Designing a minibinder against acyl carrier protein

The target is acyl carrier protein from the Terrabacteria group.

Target sequence: MNEQKMKELFVKTYELDMKPEEIESNQVLFGPESSFGLDSIDVLRFISALKDEYQLQLGSIRTDTFKNIEAITQFVEKQS

Starting binder sequence: SDEEERFEEQLAIIIKVLEEFERAKKLDDEEKEIIAEEFIEELIKYFKNNGGDFERAKDLFKEIFQ

Backbone model:
């Protein structure tokens, strides 16, 4: 799993009108500081999308796991 | 800020529900379904009482739980 594929999944999940490359790896994705307007329930949707694409162990998720693309990608890489 | 704290609190509850769902998967199918419905109802109560979009959360959990 790499960050480009993670960005592609993010754009697809929320049907964003942008290219994956426009997302910076350290850009805040969720919460009040998000430029995407995504909230805590949206995190649930992305967790579901990741679970469908990868076999994740949900017990290791923390509130900062979904901060940005870099954090999510590292989390997924640790699962393998 | 109060908005960041609310976001983090809501996310923590979502994560807790997901952890309980994973633990429930280890039970037989009948027990799993009962426990999962219970956790979905508790999550809905939390969002309703704390200003979340409970209808959206309910729909997402039902899709996942199928």
């Amino acid at each position: 799993m790499n960050e480009q594929k993670m960005k592609e999944l993010f754009v697809k999940t929320y049907e964003l009108d942008m290219k994956p490359e426009e997302i910076e790896s350290n850009q805040v994705l969720f919460g009040p500081e998000s430029s995407f307007g995504l909230d805590s329930i949206d995190v649930l949707r992305f967790i579901s999308a990741l679970k469908d694409e990868y076999q994740l162990q949900l017990g290791s998720i923390r509130t900062d796991t979904f901060k940005n693309i870099e954090a999510i990608t590292q989390f997924v890489e640790k699962q393998s | 800020s109060d908005e960041e704290e609310r976001f983090e609190e809501q996310l923590a509850i979502i994560i807790k529900v997901l952890e309980e769902f994973e633990r429930a998967k280890k039970l037989d199918d009948e027990e799993k379904e009962i426990i999962a419905e219970e956790f979905i109802e508790e999550l809905i109560k939390y969002f309703k009482n704390n200003g979340g979009d409970f209808e959206r959360a309910k729909d997402l959990f039902k899709e996942i739980f199928q």

Every structure and binding outcome described here comes from computational prediction rather than measurement.

What does E3L/A57R/L60K do to the starting design?

The variant is disfavored by the calculation. In the starting binder, E3 in helix 1 rests on target P32, while in helix 3, A57 meets target I41 and L60 meets target L44 and R45. The variant cannot be placed reliably on the target, so its contacts are unknown. Long, positive side chains may suit this hydrophobic patch beside an arginine poorly. The starting design remains the current lead.

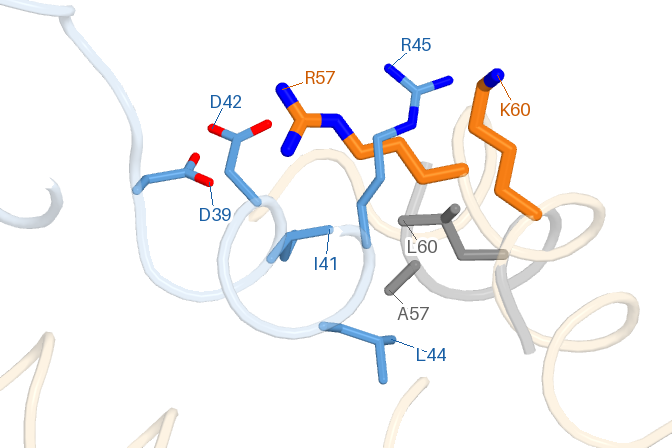
A57R and L60K overlaid on the earlier design's pose near target I41, L44 and R45, with old side chains in gray, new ones in orange and target residues in blue. Only one of the repeated predictions is pictured each time, with dashes for its possible hydrogen bonds; a bond that most other predictions lack is treated as absent in the text.

How does E4D/F7Y/E8Y/L18P, all in helix 1, fare?

Predicted binding is about the same, and the current lead stays. Binder Y7 covers the same target residues as the phenylalanine did, F30, G31, P32, D39 and S40, and P18 keeps the leucine's contacts with target L44, I47 and L58, although proline usually strains a helix. Binder D4 still puts a negative charge near target E33, and position 8 still only grazes target T63.

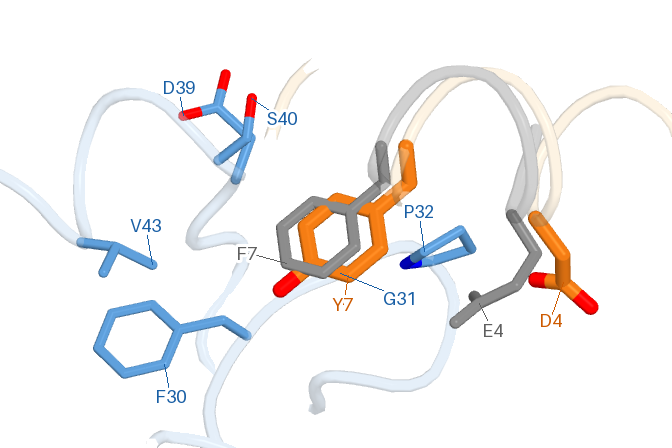
F7Y and E4D, with target F30, G31, P32, D39 and S40.

What about E4L/L11M?

This pair is predicted to boost binding and becomes the current lead. Binder L4 keeps the contact with target P32 without placing an acid beside target E33, which plausibly relieves repulsion. Further along helix 1, M11 stays on target V43 and trades T63 for S40. Binder E63 also gains a hydrogen bond to target S48. Either mutation, or both, could account for the gain.

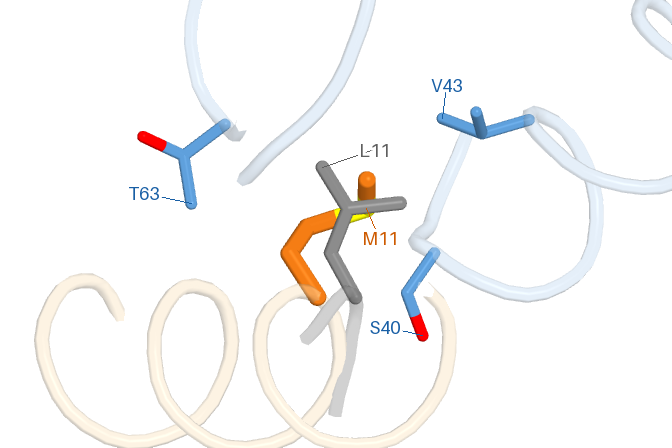
L11M, with target S40, V43 and T63.

How does the calculation treat I14R/I15G/E22D?

It strongly disfavors the variant, which is set aside. In helix 1 of the current lead, I14 lies against target S40 and L44, I15 against target I61, R62 and T63, and E22 hydrogen-bonds to the backbone of target L58. No dependable arrangement emerges for the variant. Replacing two hydrophobic side chains with a charge and a glycine probably removes much of the helix's packing surface.

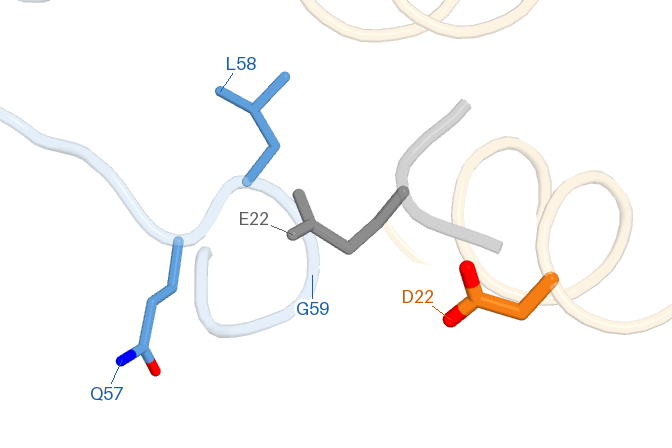
E22D overlaid on the earlier design's pose, with target Q57, L58 and G59.

What happens with two lysines, E22K/I64K?

The change is computed to be unfavorable and is not kept. Binder E22 gives up target L58 and G59, and position 64 in helix 3 gives up target L44, I47, S48, K51 and L58. Neither lysine finds a lasting partner, and the binder shifts, bringing its I40, L43 and I44 onto the target. A charge seems a poor substitute for isoleucine on this largely hydrophobic surface.

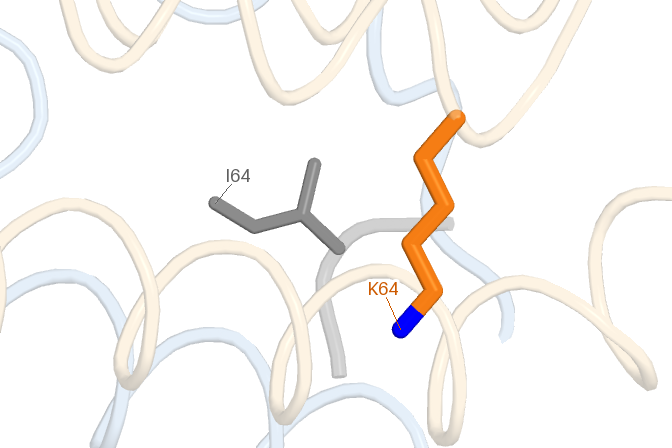
I64K, with the old binder overlaid on the new pose and no target residue near enough to draw.

What is the effect of F7I/L18F?

It is predicted to diminish binding greatly, so the current lead stands. Binder F7 spreads over the target's F30 to P32 loop, D39 and S40, while L18 touches target L58. The variant's position is too uncertain to assign contacts. Isoleucine may be unable to replace the flat ring, and phenylalanine may crowd position 18.

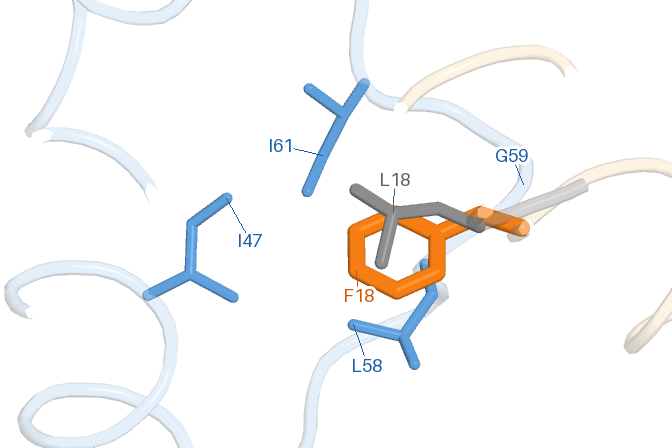
L18F overlaid on the earlier design's pose, with target I47, L58, G59 and I61.

Where does E22I/E63D/Q66Y take the design?

The calculation disfavors it, and it is dropped. Three hydrogen bonds disappear: binder E22 to the backbone of target L58, binder E63 to target S48, and the backbone of binder Q66 to target K51. I22 still touches target L58, but the shorter D63 scarcely reaches the target and the terminal Y66 has no stable contact. Those lost polar links may explain the result.

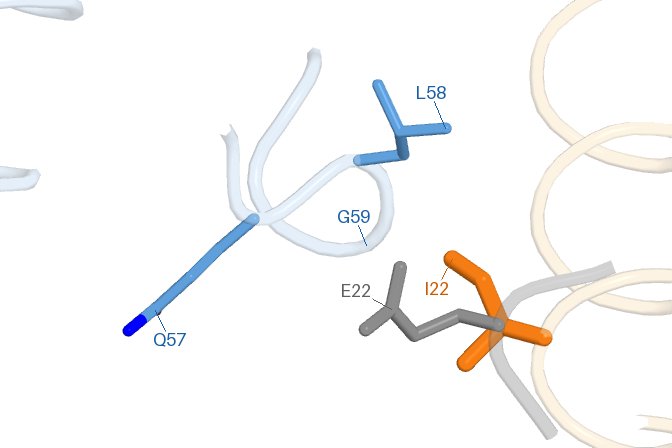
E22I, with target Q57, L58 and G59.

And E3Q/E22D/F47L/F61Y?

This variant is computed to be unfavorable, leaving the current lead in place. Binder Q3 stays on target P32, and L47 in helix 2 stays on target I41. The shorter D22 moves its hydrogen bond from the backbone of target L58 to that of G59, while binder Y61 loses the phenylalanine's contact with target L44. The changes at 22 and 61 look the likelier causes.

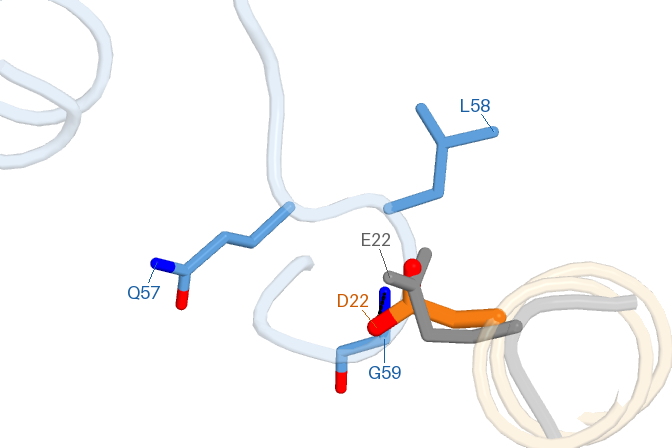
E22D, with target Q57, L58 and G59.

What comes of M11W/E63A?

The calculation finds little difference, and the variant is not adopted. Whereas binder M11 touches target S40 and V43, tryptophan reaches target V43, I47, I61, T63 and F66 and hydrogen-bonds to the T63 backbone. Binder A63, however, loses the hydrogen bond to target S48. The effects may cancel, or the added contacts may be worth little.

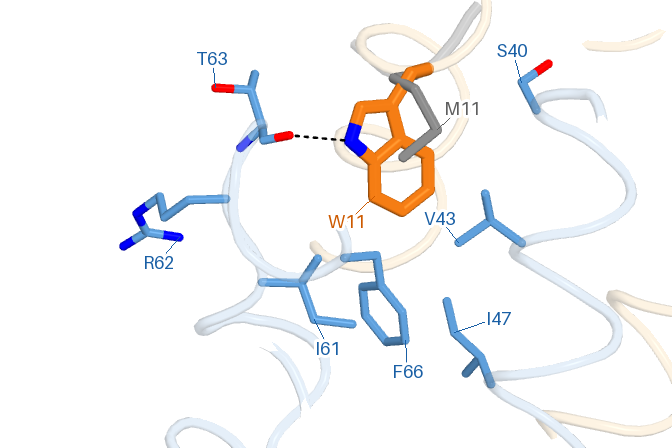
M11W, with target V43, I47, I61, T63 and F66.

How does I15Q/L60E compare?

It is favored by the calculation and becomes the current lead. Binder Q15 lets go of target I61 but keeps R62 and T63, adding a hydrogen bond to the T63 backbone. Binder E60 keeps target L44 and R45 and adds I41. Both side chains can pack through their carbon stems, and the acid may suit the nearby arginine, though no salt bridge appears there. Binder E22 and E63 lose their hydrogen bonds, so those seem dispensable in this setting.

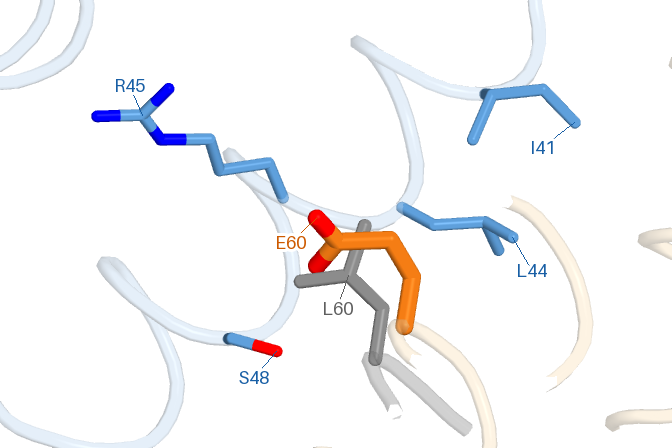
L60E, with target I41, L44, R45 and S48.

What does F7W/I64E bring?

The pair is predicted to diminish binding and is discarded. Binder W7 adds target D39 and V43 to the ring's contacts. E64 forms a hydrogen bond with target S48 and a salt bridge with K51, but abandons L44 and I47. Binder Q15 also loses target T63, and E19 loses a salt bridge to target R62. The new interactions apparently fail to repay these losses.

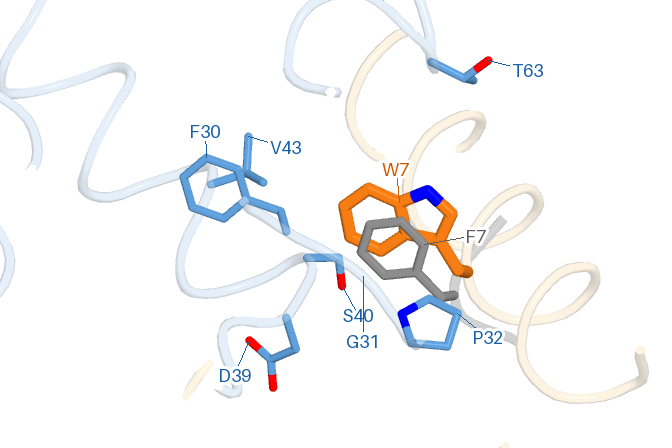
F7W, with target F30, G31, P32, D39, S40 and V43.

How does E3K/Q10D/I64V turn out?

It is computed to be favorable, and all three mutations pass into the current lead. Binder K3 stays on target P32, and D10 keeps the hydrogen bond to target S40 while also nestling against it. V64 preserves hydrophobic contact with target L44 and I47, and its backbone now hydrogen-bonds to S48 as well as K51. Binder E22 gains bonds to the backbones of target L58 and G59. Shorter side chains at 10 and 64 may allow a closer fit.

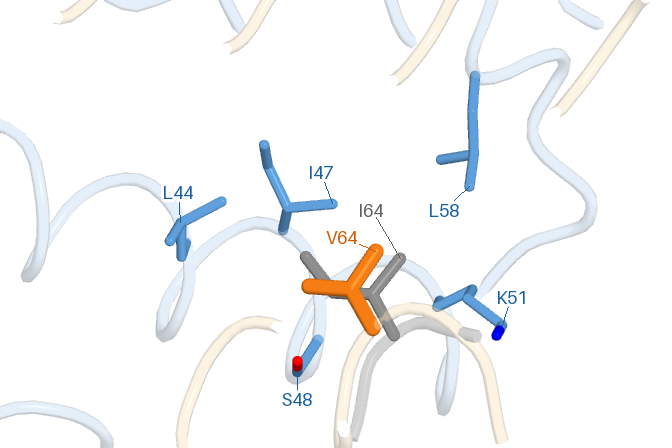
I64V, with target L44, I47, S48 and K51.

What follows from F7K/I14Y?

The calculation heavily disfavors this variant, and it goes no further. In the current lead, F7 covers the target's F30 to P32 loop and S40, and I14 sits on target S40 and L44. No trustworthy complex is obtained after the mutations. Losing the ring at 7 is a plausible cause, as is extra bulk at 14.

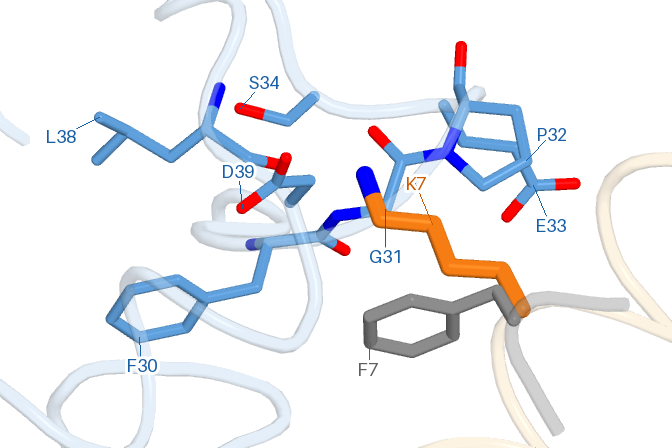
F7K overlaid on the earlier design's pose, with target F30, G31, P32, E33 and D39.

What about E63K/F65M, at the end of helix 3?

These mutations are predicted to boost binding and join the current lead. Both positions only brush the target before and after, binder 63 near target S48 and binder 65 near target K51. Elsewhere, binder E19 loses its salt bridge to target R62 and E22 its hydrogen bond to target G59. The contacts do not explain the gain.

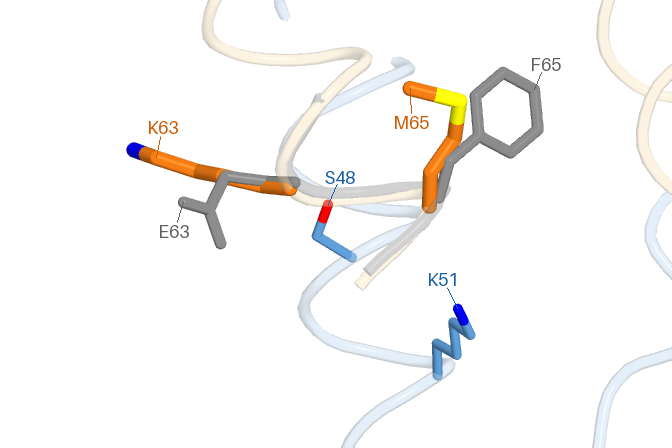
E63K and F65M, with target S48 and K51.

How is F7N/D10Q/E22W judged?

It is computed to be highly unfavorable, so the current lead is unchanged. Beforehand, binder F7 lies on the loop around target P32, D10 bonds to target S40 and E22 to the backbone of target L58. The variant has no reliable placement. Since glutamine at 10 bonds to S40 in earlier designs, suspicion falls more on the lost ring at 7 or the bulky tryptophan at 22.

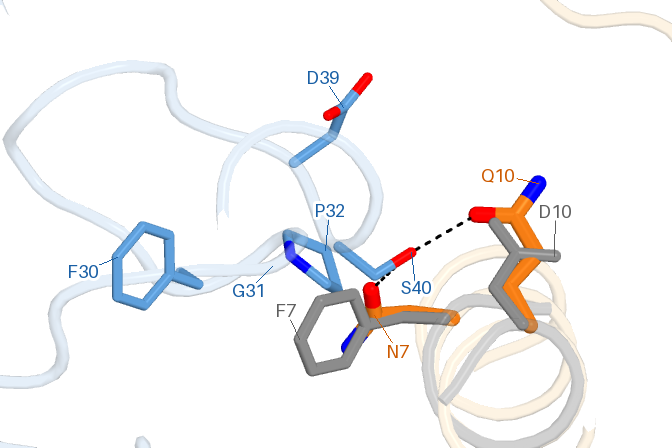
F7N and D10Q, with target F30, G31, P32, D39 and S40.

What happens when helix 3 carries R56M/F61L?

Binding is predicted to diminish sharply, and the variant is rejected. Binder R56 forms salt bridges with target D39 and D42; methionine touches target I41 and R45 but cannot pair with the acids. Binder L61 still meets target L44, although V64 loses it. The missing charge pairing is the likeliest explanation, but R56M is not tested alone.

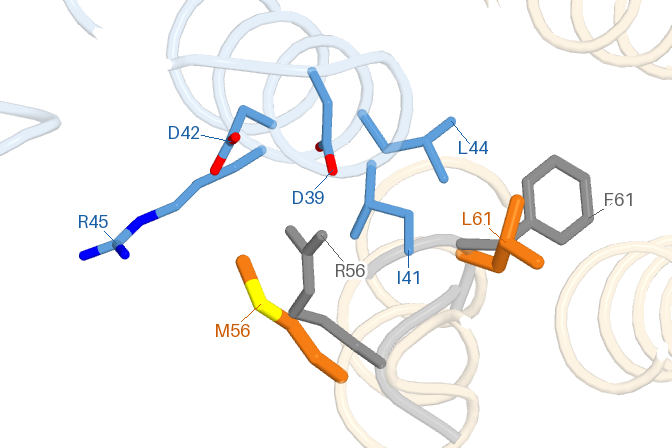
R56M and F61L, with target D39, I41, D42, L44 and R45.

And L18Q/A57L?

This pair is strongly disfavored by the calculation and is not carried forward. Binder L18 rests against target I61, whereas glutamine only skims L58, G59 and I61. Binder 57 contacts target I41 as either alanine or leucine. A polar amide may suit the hydrophobic site at 18 poorly, or leucine may be too large at 57.

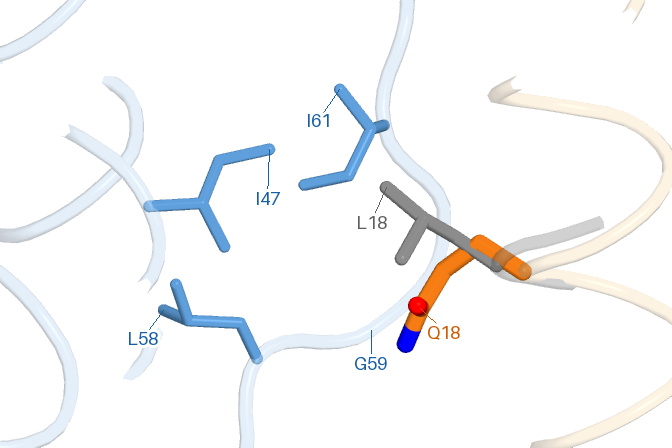
L18Q, with target I47, L58, G59 and I61.

What does D2E/R6K/D28S/Y46F do?

The calculation favors it, making it the current lead. None of the four original residues holds a lasting target contact. Afterward, binder E2 in helix 1 and S28 in a loop still have none, and K6 just grazes target S40. F46 in helix 2, however, settles onto target I41 and L44. Binder N50 gains target I41 as F47 leaves it, and E19 regains its salt bridge to target R62. Removing the tyrosine hydroxyl plausibly lets the ring join the hydrophobic patch, though no variant isolates this.

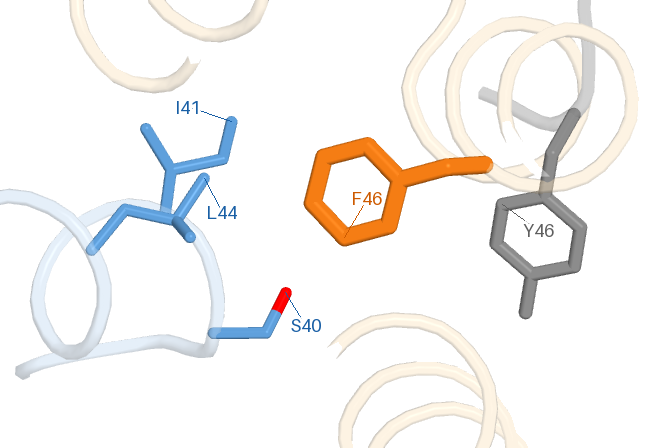
Y46F, with target S40, I41 and L44.

Which design comes out best overall?

This last variant does, and it is computed to be far more favorable than the start. It carries D2E/E3K/E4L/R6K/Q10D/L11M/I15Q/D28S/Y46F/L60E/E63K/I64V/F65M.

Final binder sequence: SEKLEKFEEDMAIIQKVLEEFERAKKLSDEEKEIIAEEFIEELIKFFKNNGGDFERAKDEFKKVMQ

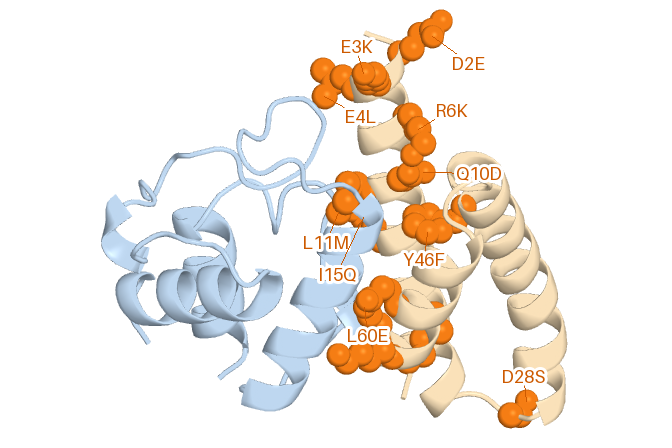
The whole final complex, with the target in pale blue, the binder in pale orange and side chains that differ from the start as orange spheres.

What does this target want from a binder?

The predictions favor hydrophobic cover for target I41, V43, L44 and I47, with polar partners around it. Because mutations come in groups, the preferences at single positions are inferences. On binder helix 1, they point to an uncharged residue at 4 near target E33, a phenylalanine or perhaps tyrosine at 7 over the target's F30 to P32 loop, and nonpolar side chains at 11, 14 and 18. Binder D10 and Q15 supply hydrogen bonds to target S40 and the T63 backbone, while E19 pairs with target R62 and E22 lies along target L58 and G59.

On binder helices 2 and 3, the predictions favor F46 and F61 against target L44, a small A57 on target I41, E60 beside target R45, a compact hydrophobic residue at 64, and R56 facing target D39 and D42. They disfavor variants that remove the ring at binder position 7 or the positive charge at 56, put a charge at 64, enlarge 14 or 57, or place glutamine or phenylalanine at 18. Every variant that replaces E22 is also disfavored, always alongside other mutations. Extra contacts alone are a poor guide, as neither variant with a tryptophan at 7 or 11 improves predicted binding.